Mutations in a minibinder designed against Cys-tRNA(Pro)/Cys-tRNA(Cys) deacylase

The binder covers a surface made largely of loops on the Cys-tRNA(Pro)/Cys-tRNA(Cys) deacylase of an Erysipelotrichaceae bacterium. One loop presents both acidic and hydrophobic side chains, and a helix and a strand lie alongside. All structures and outcomes described here are computational predictions, untested by experiment.

Target sequence: MDKTNALRILDKAKIPYTLHTYESDGIALDAIEVSHRIHESIDKVYKTLIGVGASKRYIVLVINGADEVDLKKAALFLNEKNLELIPVLSLLSVSGYVRGGCSPVGMKKQFTTVFDEKILNLDRVIVSAGRIGLQMELESKTLIACVDGKVADLVKTKAFI

Starting binder, a helical design of 63 residues: QLSNGMSRSEILREIRMLLRMLGYPEEDIREIIERARRMSDEKLQRMYERLKRQADNQKERYI

Predicted starting complex, target first:
Amino acid sequence: MDKTNALRILDKAKIPYTLHTYESDGIALDAIEVSHRIHESIDKVYKTLIGVGASKRYIVLVINGADEVDLKKAALFLNEKNLELIPVLSLLSVSGYVRGGCSPVGMKKQFTTVFDEKILNLDRVIVSAGRIGLQMELESKTLIACVDGKVADLVKTKAFI
Amino acid sequence: QLSNGMSRSEILREIRMLLRMLGYPEEDIREIIERARRMSDEKLQRMYERLKRQADNQKERYI
Repeated sequence: MDKTNALRILDKAKIPYTLHTYESDGIALDAIEVSHRIHESIDKVYKTLIGVGASKRYIVLVINGADEVDLKKAALFLNEKNLELIPVLSLLSVSGYVRGGCSPVGMKKQFTTVFDEKILNLDRVIVSAGRIGLQMELESKTLIACVDGKVADLVKTKAFI
Repeated sequence: QLSNGMSRSEILREIRMLLRMLGYPEEDIREIIERARRMSDEKLQRMYERLKRQADNQKERYI
């Protein structure tokens, strides 16, 4: 198996990780389904989104797979007038990864990366290893440090009645 | 057993179009279509429905 950019970076930095694989017939699956297929709690499975701010900079947002990003919270934290997710057709050219295989590690350029603060409740986190069907599990604080990540409240709150 | 009156070849063409819309590289599309040609009708229909849902959600998010 050829290593992805993400895995090459972790190996070069001597960062330990565990790999999880799952069959998907080559297509992206949502994070809840991925968690079932790798037999891990959805609480540990995080997805990577890329936004573009009014300033035209790209922003990497890493949130729990079951959550929905709150772009207004993210924009406020980053001092951007607004923030939009990039079009899916831009993902490969911007990041070097396809949808369902987008790792926060090993993108084409170093982008500002923000993790949702709930990640601080985890010892270990699971994110894409940079290919559909491949997830990597590592210490959460090590992942954040690896990408010089920031931490903020990034997700929509659930309505309680 | 394909629903809505589509033949397998029609569904495969739709799947190819959806994969392009979702940003899959052409080499990956080729491999996915080769797998899809060998799927049962039921599995092929499920793949089609998943891809259609993903494309619909993407449009709403990026418009």

Each mutant is built from, and compared with, the best design so far, called the template. Residues belong to the binder unless assigned to the target.

1. The first mutant changes isoleucine 32 to valine and arginine 35 to lysine, both in helix 2. Ile32 rests on target Gly26 and Ile27, and Arg35 on target Asp25. Predicted affinity is essentially unchanged, and the template stays. Both replacements keep these contacts, probably because each preserves the original chemistry.

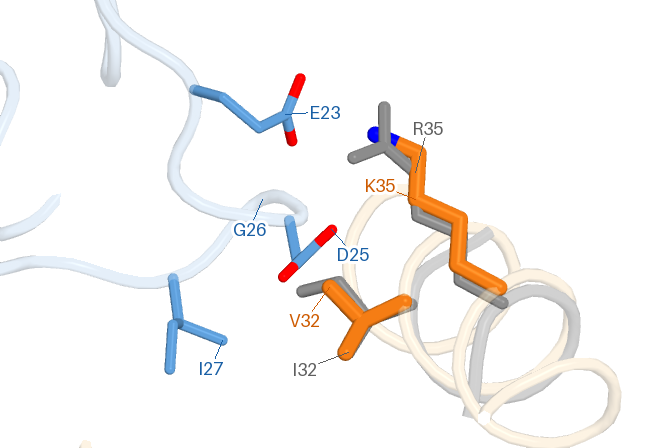
Isoleucine 32 to valine and arginine 35 to lysine beside target Glu23, Asp25, Gly26 and Ile27, with old side chains gray, new ones orange and target residues blue. Here and below, any dashes link polar atoms that lie close in one sampled model; the text follows the consensus of the predictions, so the two can differ.

2. Leucine 22 to alanine is paired with tyrosine 24 to tryptophan. Leu22, in helix 1, grazes target Val88 and Arg99; Tyr24, in the following loop, lies against target Ile27 and hydrogen-bonds to the backbone of target Ala28. Predicted affinity falls sharply, and no reliable binding arrangement emerges. Tryptophan is larger and lacks the hydroxyl that presumably makes this bond, although losing leucine may matter too.

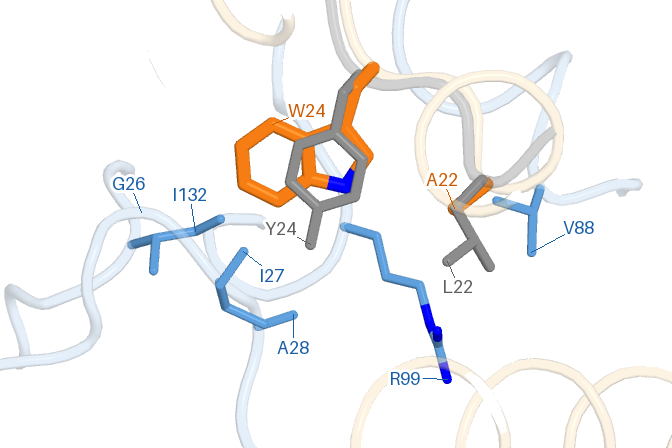
Tyrosine 24 to tryptophan and leucine 22 to alanine, with target Ile27, Ala28, Val88 and Arg99.

3. This mutant combines glycine 23 to tyrosine, isoleucine 32 to valine, arginine 35 to threonine and methionine 47 to histidine. The original residues respectively brush target Leu89, cover target Gly26 and Ile27, meet target Asp25 and touch target Ile27. It is expected to be a weaker binder. Yet those contacts persist, Tyr23 settles on target Val88 and Leu89, and His47 hydrogen-bonds to target Asp25. The contacts do not explain the decline.

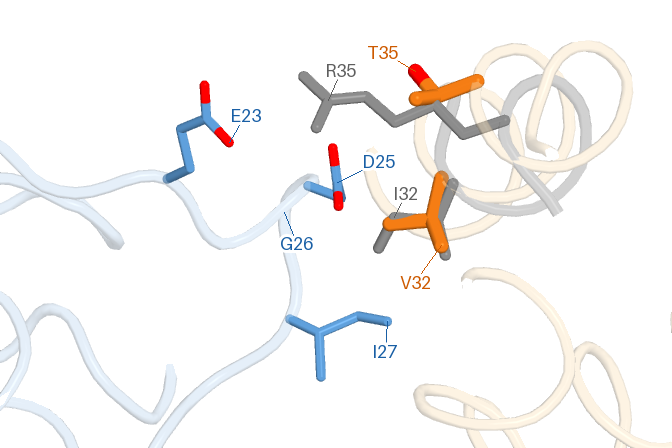
Isoleucine 32 to valine and arginine 35 to threonine, with target Glu23, Asp25, Gly26 and Ile27.

4. The mutations are leucine 22 to methionine, arginine 35 to glutamine, lysine 43 to leucine and arginine 50 to tryptophan. Leu22 is peripheral, Arg35 touches target Asp25, and Lys43 forms a salt bridge with it. Arg50, in helix 3, lies over target Ile27 and Leu29 and pairs with target Glu33, close to target Arg37. Predicted affinity decreases greatly, leaving the complex unresolved. Removing both positive charges beside the aspartate is one plausible cause.

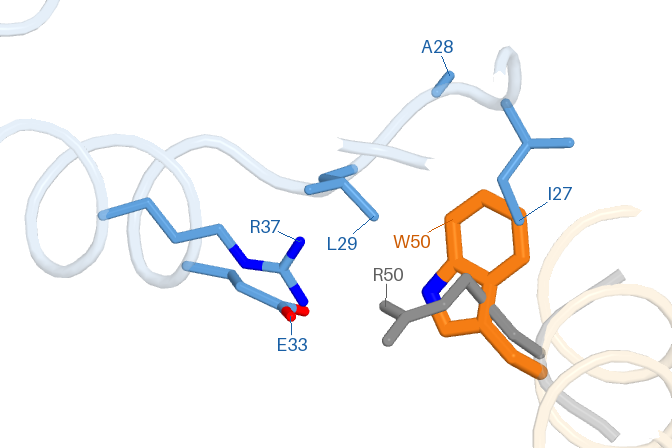
Arginine 50 to tryptophan, overlaid on the template's pose, with target Ile27, Leu29, Glu33 and Arg37.

5. Leucine 22 to tyrosine alters a light contact with target Val88 and Arg99, while arginine 50 to glycine removes the side chain covering target Ile27 and Leu29. A much weaker binder is expected. Tyr22 remains marginal, Gly50 makes no lasting contact, and Glu60 approaches the like-charged target Glu68. Glycine probably leaves the hydrophobic pair uncovered and may loosen helix 3.

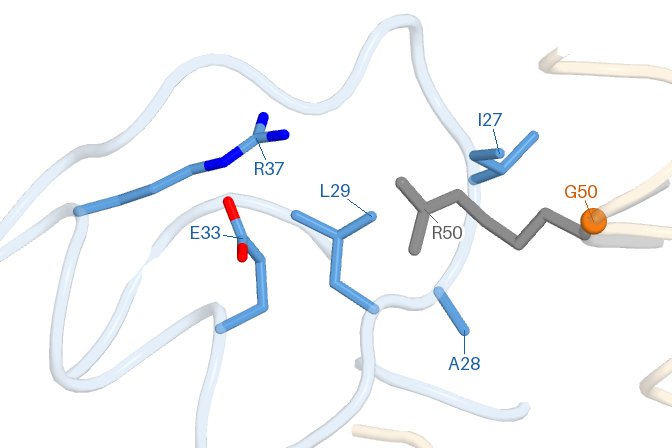
Arginine 50 to glycine, with target Ile27, Leu29, Glu33 and Arg37.

6. Two mutations shorten helix 3 side chains: methionine 47 to serine and glutamine 54 to asparagine. Met47 contacts target Ile27, and Gln54 hydrogen-bonds to the backbone of target Ala28. Predicted affinity falls steeply. Asn54 keeps its bond, but Ser47 exchanges the hydrophobic contact for a hydrogen bond to target Asp25. Arg50 switches from target Glu33 to that aspartate, Lys43 loses its salt bridge, and Tyr62 meets target Arg99. The new contacts apparently fail to compensate for those lost.

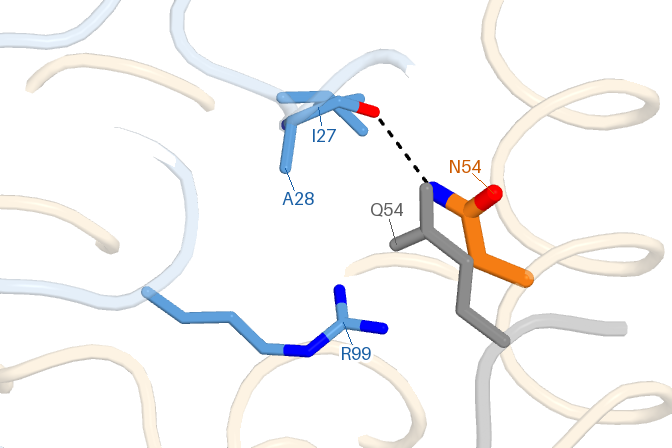
Glutamine 54 to asparagine, with target Ile27, Ala28 and Arg99.

7. Arginine 50 to isoleucine accompanies glutamine 58 to leucine. Arg50 spans target Ile27 and Leu29 near target Glu33 and Arg37, while Gln58 lies on target Val88. Predicted affinity increases, and this mutant becomes the template. Both replacements keep the packing, and position 50 sheds both its salt bridge and its like-charge neighbour. Nonpolar side chains probably suit these hydrophobic patches better, though their separate contributions are unknown.

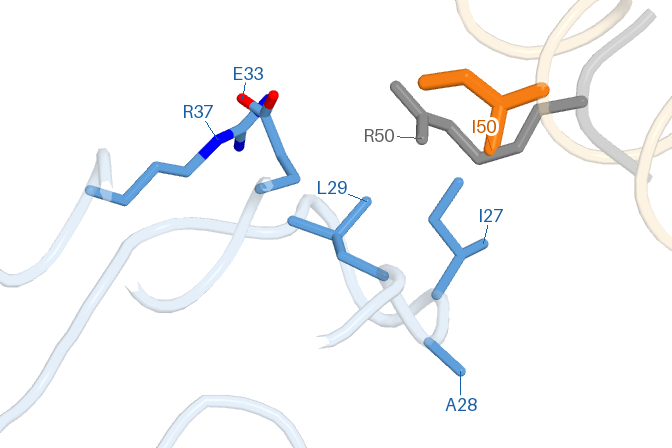
Arginine 50 to isoleucine, with target Ile27, Leu29, Glu33 and Arg37.

8. The next mutant carries leucine 19 to threonine, arginine 20 to lysine, proline 25 to serine and arginine 35 to proline. Leu19 and Arg20 skim target Ile27 and Leu89, respectively. In this template Pro25 sits against target Leu92 and Val98, and Arg35 both touches target Asp25 and forms a salt bridge with target Glu23. Predicted affinity decreases. None of the replacements holds a contact, and Met47 shifts from target Ile27 to Asp25. Proline may also distort helix 2.

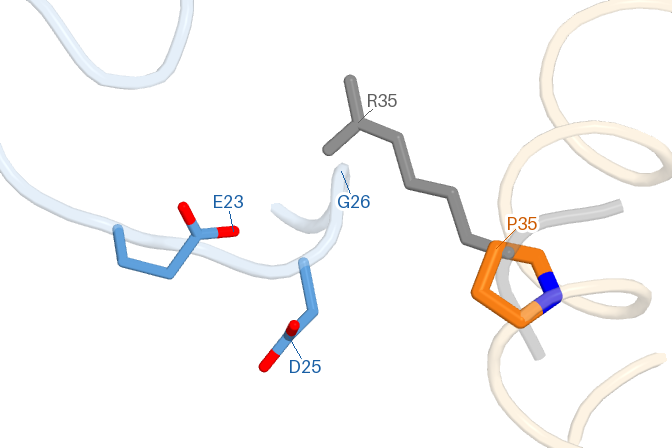
Arginine 35 to proline, with target Glu23, Asp25 and Gly26.

9. Leucine 22 to isoleucine modifies the interface edge near target Val88 and Arg99, and isoleucine 32 to threonine the contact with target Gly26 and Ile27. The mutant is expected to be a far weaker binder, and its placement is uncertain. Threonine resembles the tolerated valine in shape, so its polarity may be unwelcome here; branching at position 22 could equally be responsible.

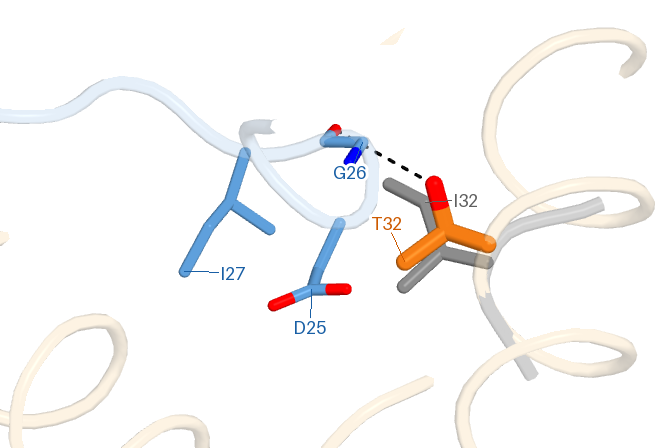
Isoleucine 32 to threonine, with target Asp25, Gly26 and Ile27.

10. Methionine 21 to valine, leucine 22 to valine, isoleucine 50 to leucine and arginine 61 to methionine are introduced together. Ile50 covers target Ile27 and Leu29, whereas the others only graze target Leu85, Val88, Leu89 or Arg99. There is a large fall in predicted affinity, with no dependable complex. Valine favors helices less than the residues it replaces, so the adjacent pair may disturb the end of helix 1.

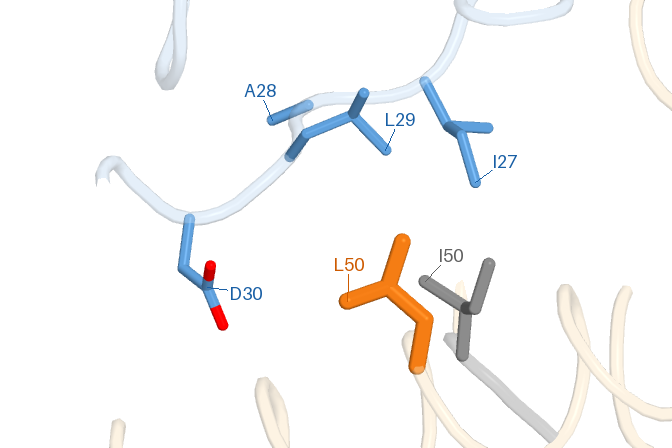
Isoleucine 50 to leucine, with target Ile27, Ala28, Leu29 and Asp30.

11. Isoleucine 50 to glycine is combined with isoleucine 63 to glutamate. The former residue contacts target Ile27 and Leu29; the latter, at the chain's end, has no regular partner. Predicted affinity decreases markedly. Neither replacement engages the target, which, as in mutant 5, suggests that position 50 needs a side chain over this patch.

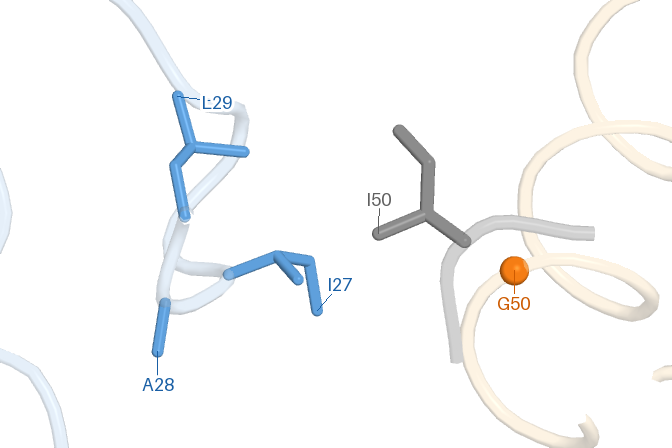
Isoleucine 50 to glycine, with target Ile27, Ala28 and Leu29.

12. Glycine 23 to phenylalanine and arginine 35 to tyrosine place rings at a loop position skimming target Leu89 and a helix position meeting target Glu23 and Asp25. A considerably weaker binder is predicted, without a settled orientation. Tyrosine cannot form the salt bridge, and the loop may need a backbone conformation that favors glycine.

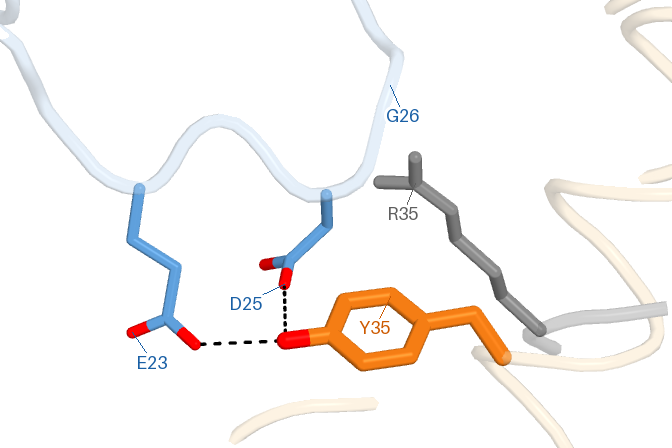
Arginine 35 to tyrosine, with target Glu23, Asp25 and Gly26.

13. Leucine 51 to alanine trims a helix 3 contact with target Ile27, and isoleucine 63 to threonine changes the unengaged terminus. Predicted affinity falls. Neither new residue contacts the target consistently, although Leu22 gains a backbone hydrogen bond with target Arg99. Reduced burial of target Ile27 is the likeliest explanation.

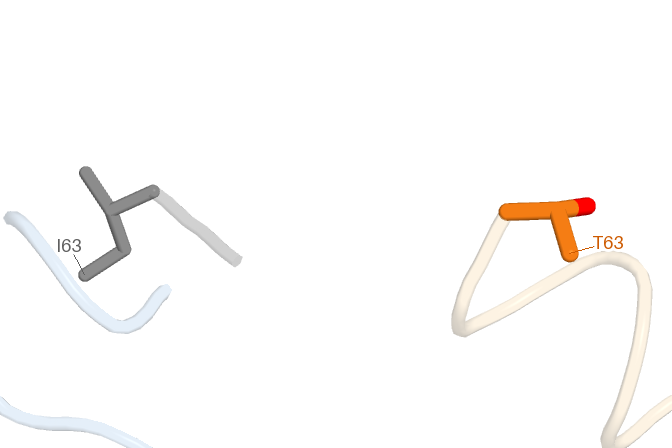
Isoleucine 63 to threonine, with the template overlaid on the mutant's pose and no target residue near enough to draw.

14. Leucine 22 to tyrosine returns, now with isoleucine 32 to leucine. Leu22 brushes target Val88 and Arg99, and Ile32 rests on target Gly26 and Ile27. Predicted affinity decreases substantially. Both positions retain their partners, but Leu58 loses target Val88. Since Leu22 hardly reaches the target, its replacement may act by disturbing the binder's own packing, though the mutations are not separated.

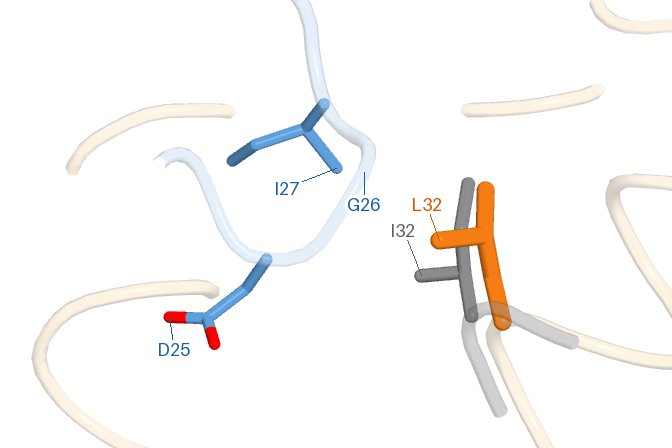
Isoleucine 32 to leucine, with target Asp25, Gly26 and Ile27.

15. This mutant has tyrosine 24 to phenylalanine, aspartate 28 to glutamate, isoleucine 50 to leucine and leucine 58 to tryptophan. Tyr24 engages target Ile27 and Ala28, Asp28 grazes target Val98, Ile50 covers target Ile27 and Leu29, and Leu58 meets target Val88. It is expected to be a much weaker binder, and cannot be positioned reliably. Phenylalanine's missing hydroxyl and tryptophan's bulk are both possible causes.

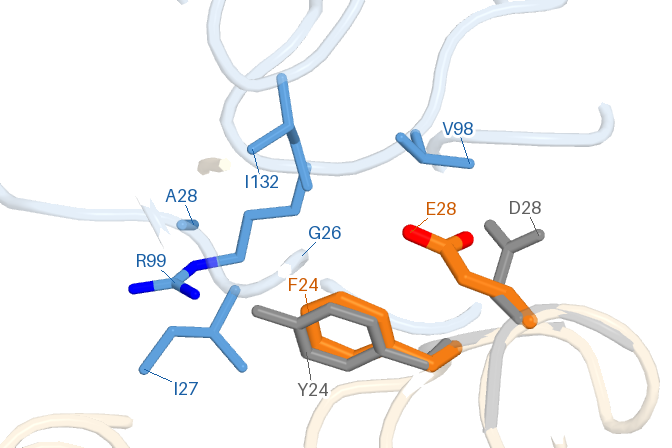
Tyrosine 24 to phenylalanine and aspartate 28 to glutamate, overlaid on the template's pose, with target Ile27, Ala28, Val98 and Arg99.

16. Tyrosine 24 to isoleucine is joined by leucine 58 to phenylalanine, arginine 61 to tyrosine and tyrosine 62 to glutamate. Tyr24 contacts target Ile27 and Ala28, Leu58 target Val88, and Arg61, faintly, target Leu85; Tyr62 now has no stable partner. Predicted affinity falls heavily, and the binding mode is undefined. Isoleucine offers neither ring nor hydroxyl, which may contribute.

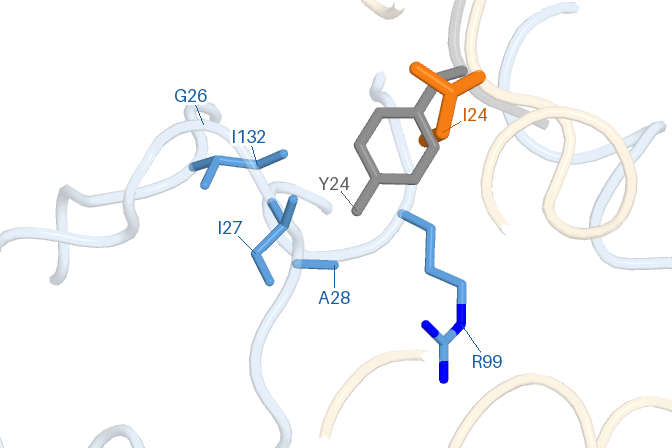
Tyrosine 24 to isoleucine, with target Gly26, Ile27, Ala28, Arg99 and Ile132.

17. Here the mutations are arginine 35 to glutamate, isoleucine 50 to phenylalanine, leucine 58 to phenylalanine and arginine 61 to tyrosine. Arg35 faces target Glu23 and Asp25, Ile50 target Ile27 and Leu29, and Leu58 target Val88, while Arg61 skims target Leu85. The decrease in predicted affinity is large, and no trustworthy complex results. Glutamate would likely repel the acidic loop, and the rings may crowd the interface.

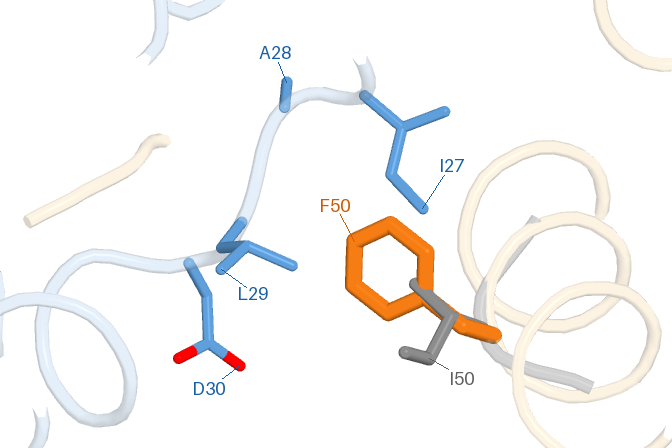
Isoleucine 50 to phenylalanine, overlaid on the template's pose, with target Ile27, Ala28, Leu29 and Asp30.

18. Isoleucine 32 to valine is combined with serine 40 to glutamate, lysine 43 to arginine and alanine 55 to valine. Ile32 lies on target Gly26 and Ile27, Lys43 pairs with target Asp25, and the other two have no persistent contact. Predicted affinity rises, making this the template. Val32 and Arg43 preserve the interactions, while Glu40 and Val55 add none. Arginine might hold the carboxylate more firmly, but the contacts do not identify the source of the gain.

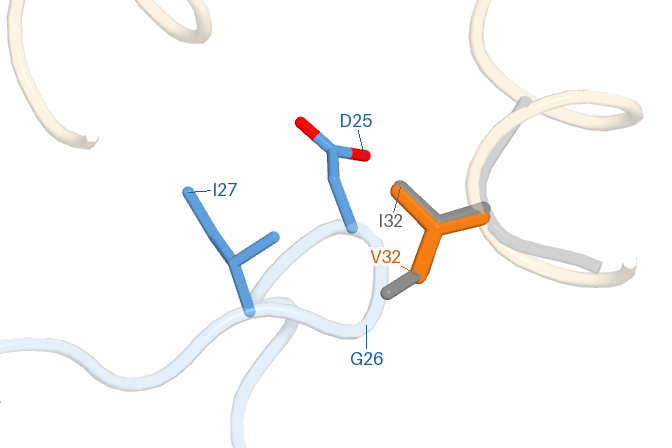
Isoleucine 32 to valine, with target Asp25, Gly26 and Ile27.

19. Leucine 22 to methionine and tyrosine 24 to phenylalanine accompany leucine 58 to isoleucine and tyrosine 62 to threonine. Leu22 brushes target Val88, Leu89 and Arg99, and Tyr62 target Pro87; Tyr24 engages target Ile27 and Ala28, and Leu58 target Val88. A far weaker binder is expected, with no convincing placement. Although three mutations are conservative, the result fits earlier signs of sensitivity at positions 22 and 24.

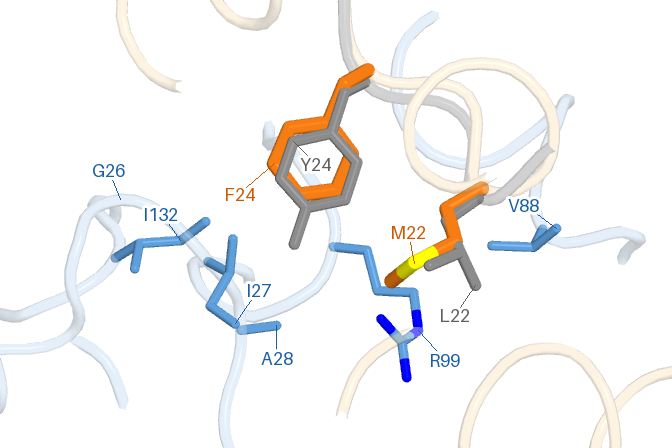
Tyrosine 24 to phenylalanine and leucine 22 to methionine, overlaid on the template's pose, with target Ile27, Ala28, Val88 and Arg99.

Mutant 18 is the best design overall, with higher predicted affinity than the start and a confidently modelled interface. It carries Ile50 and Leu58 from mutant 7, together with Val32, Glu40, Arg43 and Val55.

Final sequence: QLSNGMSRSEILREIRMLLRMLGYPEEDIREVIERARRMEDERLQRMYEILKRQVDNLKERYI

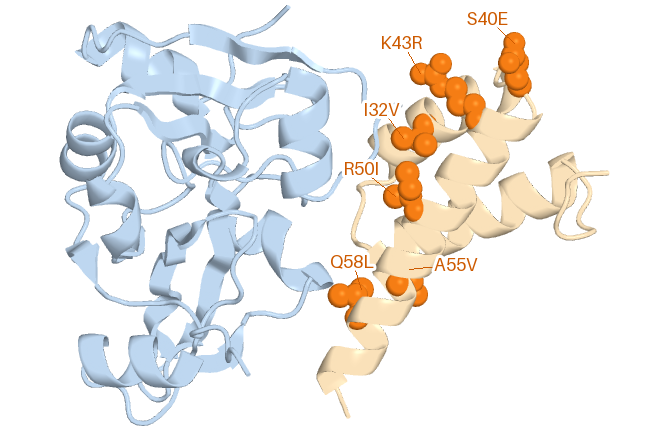
The final complex, with the target pale blue, the binder pale orange and side chains that differ from the start as orange spheres.

The predictions favor a binder that surrounds target Ile27 with Tyr24, valine or isoleucine at 32, Met47, Ile50 and Leu51. Ile50 also covers target Leu29, while Leu58 and Pro25 supply nonpolar contacts to target Val88 and Val98. Positive side chains at 35 and 43 suit target Glu23 and Asp25. Tyr24 and Gln54 hydrogen-bond to the backbone of target Ala28, and in the final design Gln54 also bonds to target Arg99.

The predictions disfavor small or polar replacements around target Ile27, loss of positive charge at 35, and aromatic rings at 50 or 58. Leu22, Gly23 and Tyr24 are best retained, since every mutant altering them has lower predicted affinity. Because all mutations come in combination, these preferences for individual positions remain inferences.